# Mutating an antibody Fv against a YtxH domain-containing protein

The target was a YtxH domain-containing protein from Candidatus Magasanikbacteria.

Target sequence (residues unprefixed below): MGKFNKGVVLGGVLGAALVWLNTTTKGKEYRSKLVDHAAEVYERVKQEVQESGAMEKMNRNKYVALVKKTVDKYAIENDMAQNVKNMLVRLLSSQWTTFKKEIKK

Starting Fv (H: for heavy, L: for light, each numbered sequentially): VH: QVQLQQSAAELARPGASVKMSCKASGYTLLIGKLHWIKQRPGQGLEWIGYIRLLSGWTEYNQKFRDKTTLTADKSSSTAYMQLSSLTSEDSAVYYCARLTFYKGGRDYWGQGTLVTVSA VL: QAVVTQESALTTSPGETVTLTCRSSTGAITTSSLVNWVQEKPDHLFTGLIGGTSHRMPGVPARFSGSLIGDKAALTITGAQTEDEAIYFCALLLSKSVVFGGGTKLTVL

All structures and binding effects here were predicted, not measured in experiments.

## Round 1: G to L at position H:26, W to F at H:57, Y to R at H:102

H:W57 lay against target K33 and H37, and H:Y102 against R44, while H:G26 had no stable partner. The variant was predicted to bind far worse than the start, which remained the incumbent. No reliable complex emerged. An arginine facing R44 may have been repelled, but the mutations were not separated.

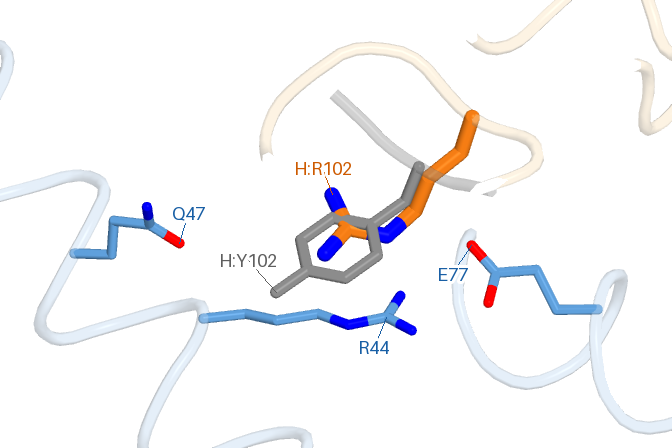
Y to R at H:102, with the old side chain gray, the new one orange, and target R44, Q47 and E77 blue. Dashes in these pictures mark polar contacts in a single prediction; the discussion ignores those that don't recur across predictions.

## Round 2: L to T at position H:30, Y to L at H:102, G to D at H:105

H:Y102 rested on R44, H:G105 grazed Q47, and H:L30 made no lasting contact. The set was predicted to be neutral and was not kept. In a different pose, H:L102 met E43, K46 and Q47, while the other new residues stayed unengaged. That patch may have compensated for leaving R44.

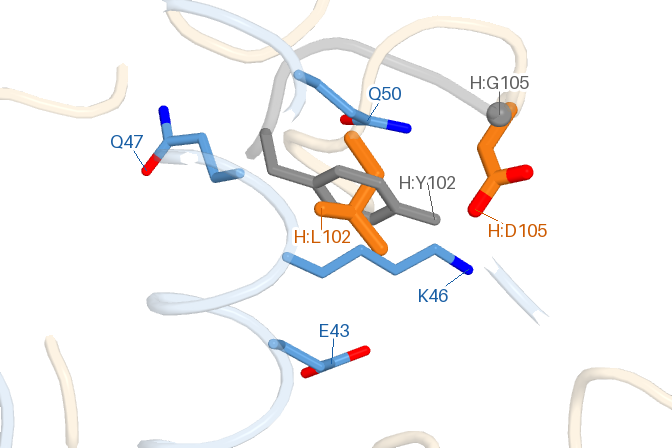
Y to L at H:102 and G to D at H:105 near E43, K46, Q47 and Q50, with the old binder overlaid on the new pose.

## Round 3: G to L at position H:32, S to E at L:32, L to E at L:93

H:G32 skimmed D36 and E40, L:S32 brushed I76, and L:L93 leaned on E77. The predicted effect was negative, so the incumbent stayed. The Fv docked differently, with L:E93 close to D36 and neither position 32 engaged. Repulsion between those carboxylates plausibly contributed.

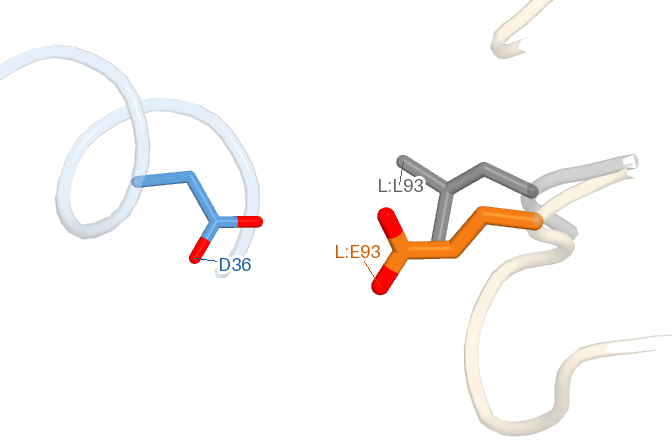
L to E at L:93 near D36, with the old binder overlaid on the new pose.

## Round 4: Y to N at position H:27, G to L at H:32, L to V at H:54

H:Y27 contacted target L10 and E43, whereas H:G32 only just reached D36 and E40, and H:L54 D36 and A39. This combination was predicted to be strongly deleterious and was dropped. It could not be placed with confidence, so lost aromatic packing and crowding at H:32 remained guesses.

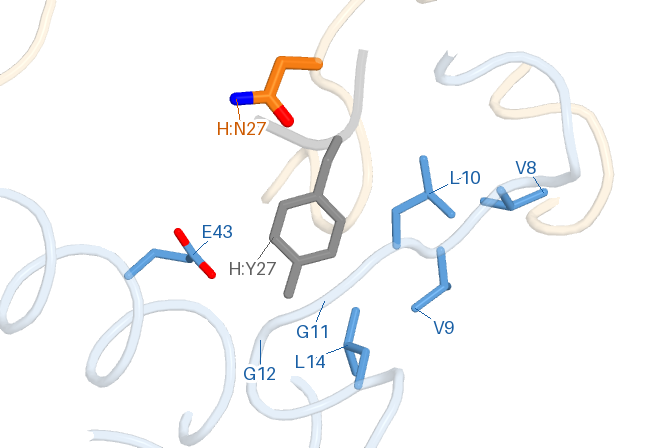
Y to N at H:27 near target L10 and E43, with the variant overlaid on the earlier pose.

## Round 5: L to F at position H:30

H:L30 had no consistent contact with the target. The phenylalanine variant was predicted to bind better and became the incumbent. H:F30 found no steady partner either, but H:L54 settled against D36, and H:R52 lost its hydrogen bond to N78. The ring may have acted through loop shape, though the contacts did not clearly explain the gain.

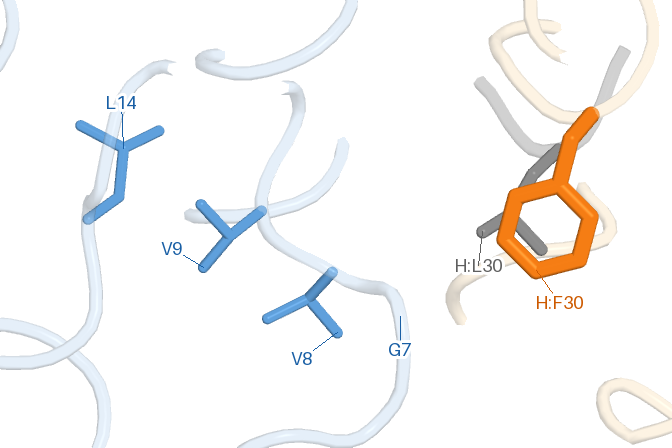
L to F at H:30, with target G7, V8, V9 and L14.

## Round 6: L to A at position L:93

In the new incumbent, L:L93 touched E77 only lightly. Trimming it was predicted to be harmless, but with no gain, leucine stayed. Alanine made no stable contact, the pose shifted, and H:W57 came off H37. The leucine's bulk was apparently dispensable.

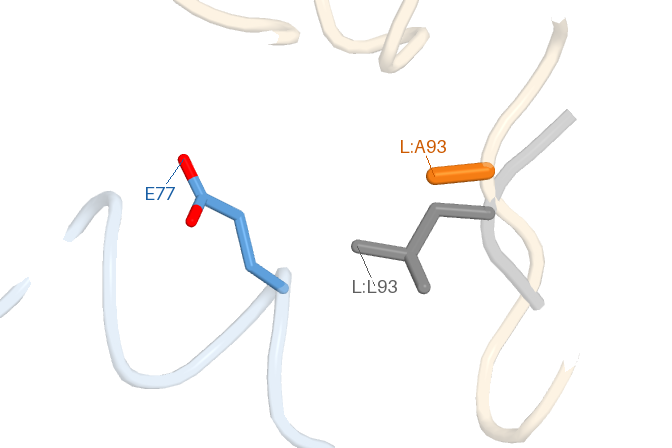
L to A at L:93 beside E77.

## Round 7: L to H at position L:94, K to R at L:96, S to R at L:97

None of these CDR-L3 residues had engaged the target steadily. The variant was superior by the score, and all three mutations were carried forward. L:R96 lay against N78 and formed a salt bridge with D79, while the other two remained without partners. Its long reach and broad guanidinium group made L:R96 the likeliest contributor, although it was never tested alone.

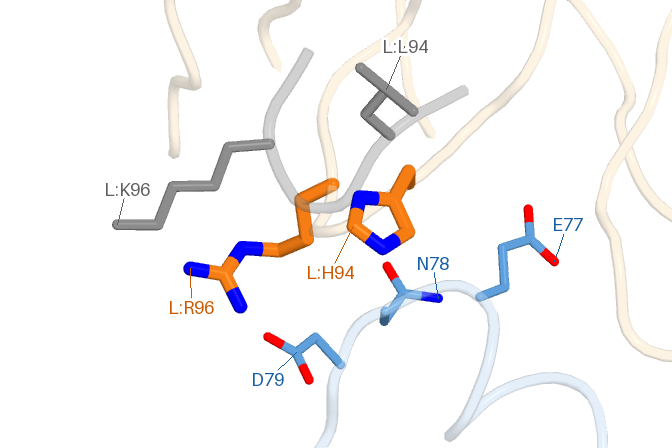
K to R at L:96 and L to H at L:94, with E77, N78 and D79.

## Round 8: Y to S at position H:27, W to L at H:57, S to D at L:95

H:Y27 rested on E43, H:W57 covered K33 and H37, and L:S95 grazed D79. Together the mutations were predicted to be harmful and were discarded. In a shifted pose, H:L57 kept only K33, and H:S27 and L:D95 were disengaged, though H:Y102 gained a hydrogen bond to Q47. Lost aromatic surface, or an added acid near D79, could account for the decline.

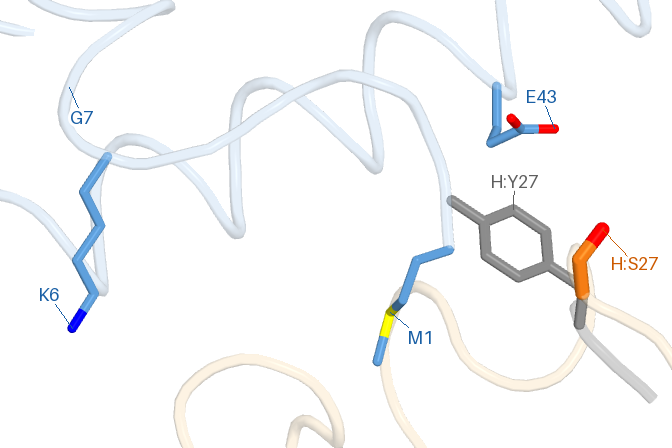
Y to S at H:27, with M1, K6, G7 and E43.

## Round 9: G to K at position H:32, S to I at L:32, L to M at L:93

H:G32 and L:S32 made glancing contact with E40 and I76, respectively, and L:L93 sat against E77. The variant was far inferior by the score, leaving the incumbent in place. No dependable pose was found. Lysine might seem to suit E40, but there may have been no room for it.

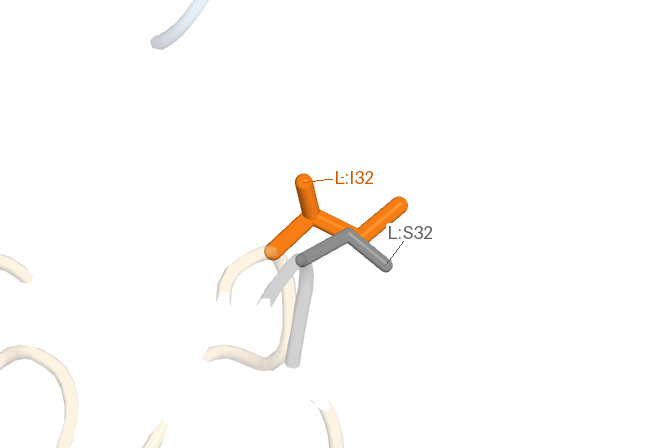
S to I at L:32, overlaid on the earlier pose, with no target residue near enough to draw.

## Round 10: L to R at position L:93

L:L93 lay against the acidic E77. Arginine there was predicted to bind far worse and was rejected. It formed a salt bridge with E77 and a hydrogen bond to that residue's backbone, but also came close to target R44. Repulsion, perhaps with the cost of desolvating a charge, probably outweighed the new bonds.

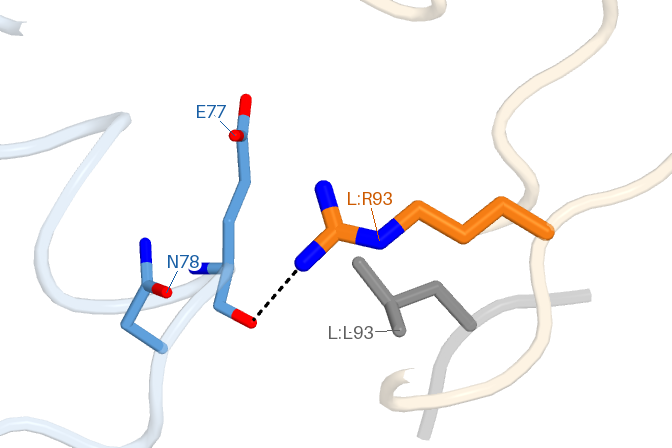
L to R at L:93, with E77 and N78.

## Round 11: G to K at position H:32, W to I at H:57, S to Y at L:32

H:W57 spanned K33 and H37, while H:G32 skimmed E40 and L:S32 skimmed I76. The predicted effect was strongly negative, and the incumbent held. With no trustworthy pose, the cause was uncertain, but bulk at H:32 and loss of the indole were both recurring suspects.

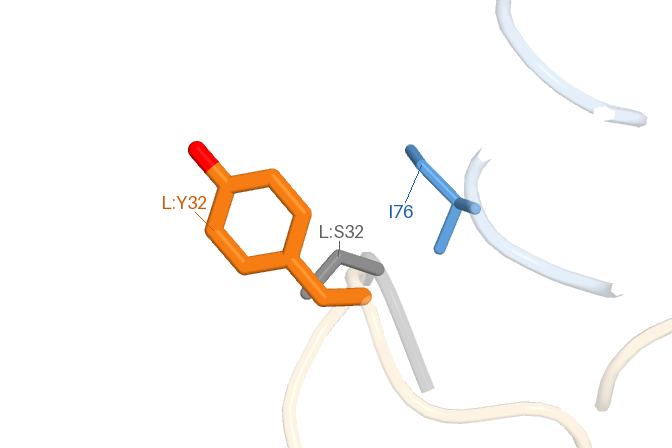
S to Y at L:32 near I76, overlaid on the earlier pose.

## Round 12: T to A at position H:58, T to A at H:100, Y to W at H:102

Neither threonine had a regular target partner, and H:Y102 leaned on R44. These mutations were predicted to be beneficial, giving a new incumbent. H:W102 stayed on R44, and the alanines made no steady contact. A larger aromatic face may suit arginine better, although indirect help from the alanines could not be excluded.

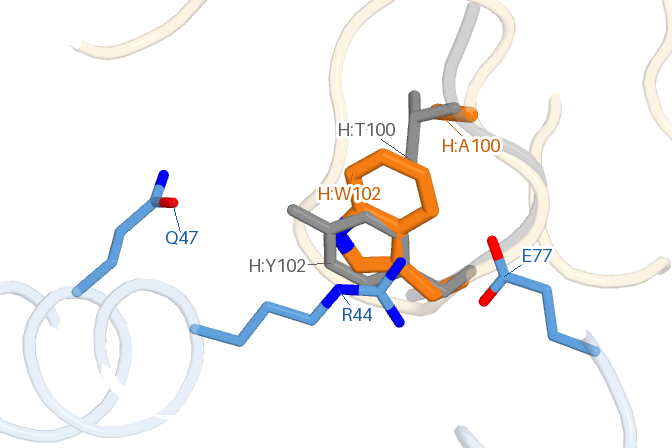
Y to W at H:102 and T to A at H:100, with R44, Q47 and E77.

## Round 13: F to L at position H:30, W to Y at H:102, R to K at L:96

Before these reversions, H:W102 contacted R44, L:R96 held N78 and D79, and H:F30 had no stable partner. The variant was predicted to bind worse and was set aside. H:Y102 still met R44, and L:K96 touched N78 and D79, but without the salt bridge. L:L34 also left I76, while H:Y27 gained a hydrogen bond to E43. The result supported the incumbent's three residues as a group, with the salt bridge a plausible part of the reason.

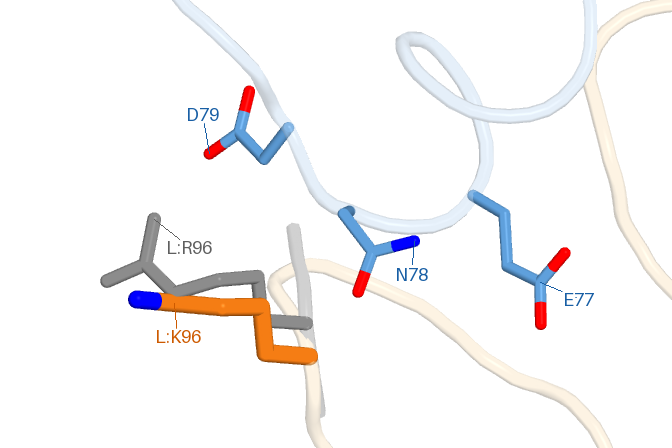
R to K at L:96, with E77, N78 and D79.

## Round 14: Y to F at position H:27, I to A at H:31, K to V at H:33

Within CDR-H1, H:Y27 contacted E43, H:I31 fitted against A39 and E40, and H:K33 hydrogen-bonded to N78. Changing all three was predicted to be very harmful, and none was kept. No convincing complex resulted. Alanine offers less packing surface and valine's side chain cannot hydrogen-bond, so the loop probably lost several supports together.

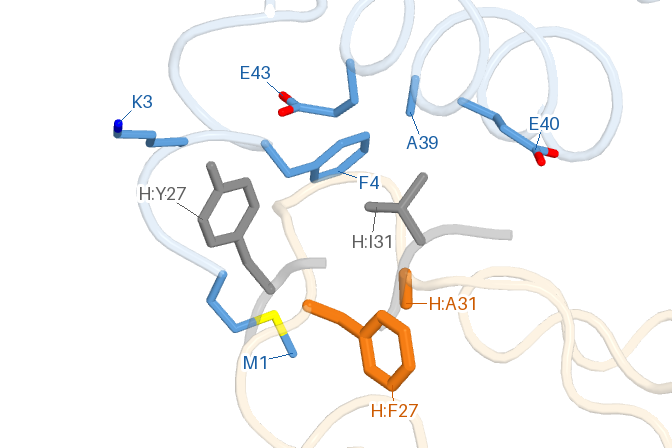
Y to F at H:27 and I to A at H:31 near A39, E40 and E43, overlaid on the earlier pose.

## Round 15: R to A at position H:52, F to L at H:101, S to G at L:95

H:R52 formed salt bridges with D36 and E40 and hydrogen bonds with Y74 and, once again, N78. H:F101 brushed E77, and L:S95 brushed D79. By the score the variant was far inferior, so the incumbent stood. Its placement was unresolved. Removing the arginine that linked the acidic helix to the Y74–N78 segment was the likeliest cause, though not an isolated one.

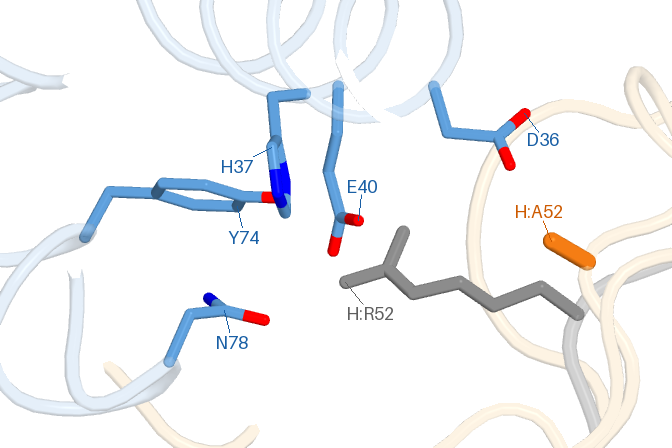
R to A at H:52, with D36, H37, E40, Y74 and N78.

## Round 16: G to L at position H:32

H:G32 just reached E40. On its own, leucine was predicted to be strongly deleterious, and glycine stayed. H:L32 found no steady partner, and the pose shifted, parting H:Y27 from E43, H:I31 from E40 and H:K33 from N78. H:R98 gained a salt bridge with E40 but approached R44. Glycine's small size or backbone freedom probably let CDR-H1 sit close to the helix.

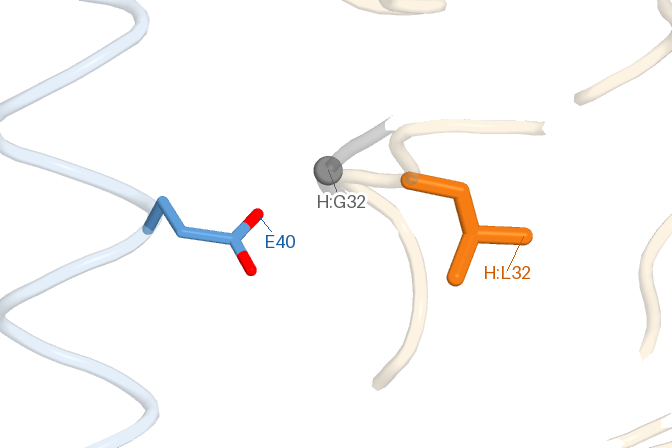
G to L at H:32 near E40.

## Round 17: I to Y at position H:31, F to R at H:101, S to N at L:95

H:I31 nestled against A39 and E40, while H:F101 and L:S95 lightly touched E77 and D79, respectively. The variant was predicted to bind far worse and was not adopted. There was no reliable pose to explain why, although tyrosine may have been too large for the isoleucine's place.

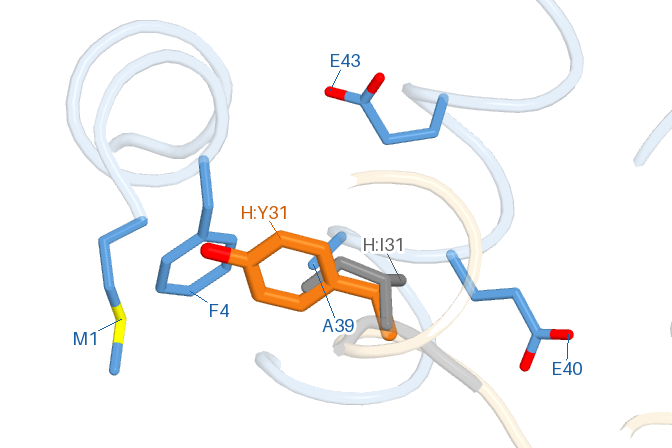
I to Y at H:31 near A39, E40 and E43, overlaid on the earlier pose.

## Round 18: F to L at position H:30, G to L at H:32, L to I at H:54

H:L54 rested on D36, H:G32 grazed E40, and H:F30 lacked a steady contact. The predicted effect was strongly negative, and the incumbent remained. In a shifted pose, H:L30 met Q47, H:L32 met A39 and E40, H:L29 met E43, and H:I54 kept D36. Salt bridges joined H:K33 to E77 and H:K103 to E48. However, H:I31 lost A39 and E40, and H:K33 lost N78. The new contacts apparently could not replace the loop's original fit.

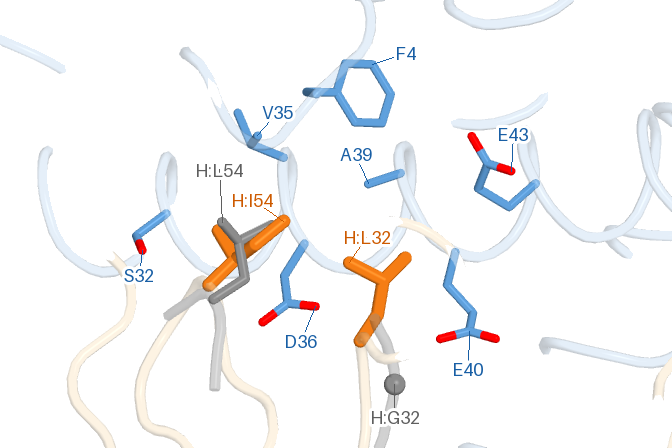
L to I at H:54 and G to L at H:32, with target residues including D36, A39 and E40.

## The final design

The best design came from round 12 and was predicted to bind far better than the start. It carried H:F30, H:A58, H:A100, H:W102, L:H94, L:R96 and L:R97.

Final Fv: VH: QVQLQQSAAELARPGASVKMSCKASGYTLFIGKLHWIKQRPGQGLEWIGYIRLLSGWAEYNQKFRDKTTLTADKSSSTAYMQLSSLTSEDSAVYYCARLAFWKGGRDYWGQGTLVTVSA VL: QAVVTQESALTTSPGETVTLTCRSSTGAITTSSLVNWVQEKPDHLFTGLIGGTSHRMPGVPARFSGSLIGDKAALTITGAQTEDEAIYFCALLHSRRVVFGGGTKLTVL

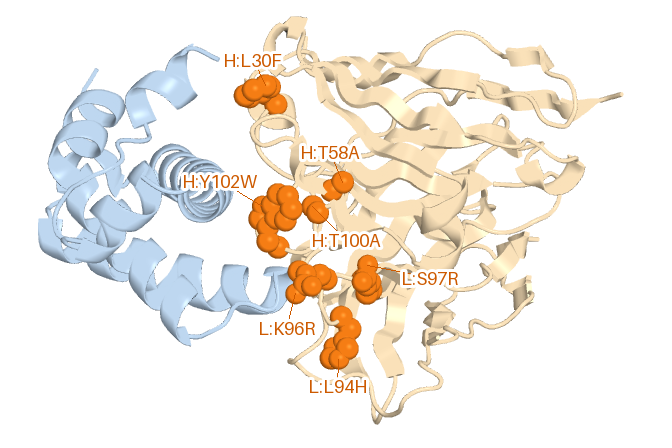
The final complex, with the target pale blue, the binder pale orange, and side chains that differ from the start as orange spheres.

## What this target wanted from a binder

The predictions favored precisely placed basic and polar groups: H:R52 between D36, E40, Y74 and N78, H:S55 hydrogen-bonding to D36, H:K33 to N78, and L:R96 paired with D79. Around these they favored large aromatics, with H:W57 on K33 and H37, H:W102 on R44 and H:Y27 on E43. Aliphatic packing came from H:I31 on A39 and E40, H:L54 on D36, and L:L34 on I76 and E77. Most of these roles were inferred from contacts or grouped mutations, whereas single mutations supported phenylalanine at H:30 and glycine at H:32.

The predictions argued against bulk at H:32, against stripping down the aromatics at H:27 and H:57 or the arginine at H:52, and against charge at L:93, where leucine and alanine fared alike. With R44 among the target's acids, a new salt bridge was not enough if it came with a nearby like charge or a displaced CDR-H1.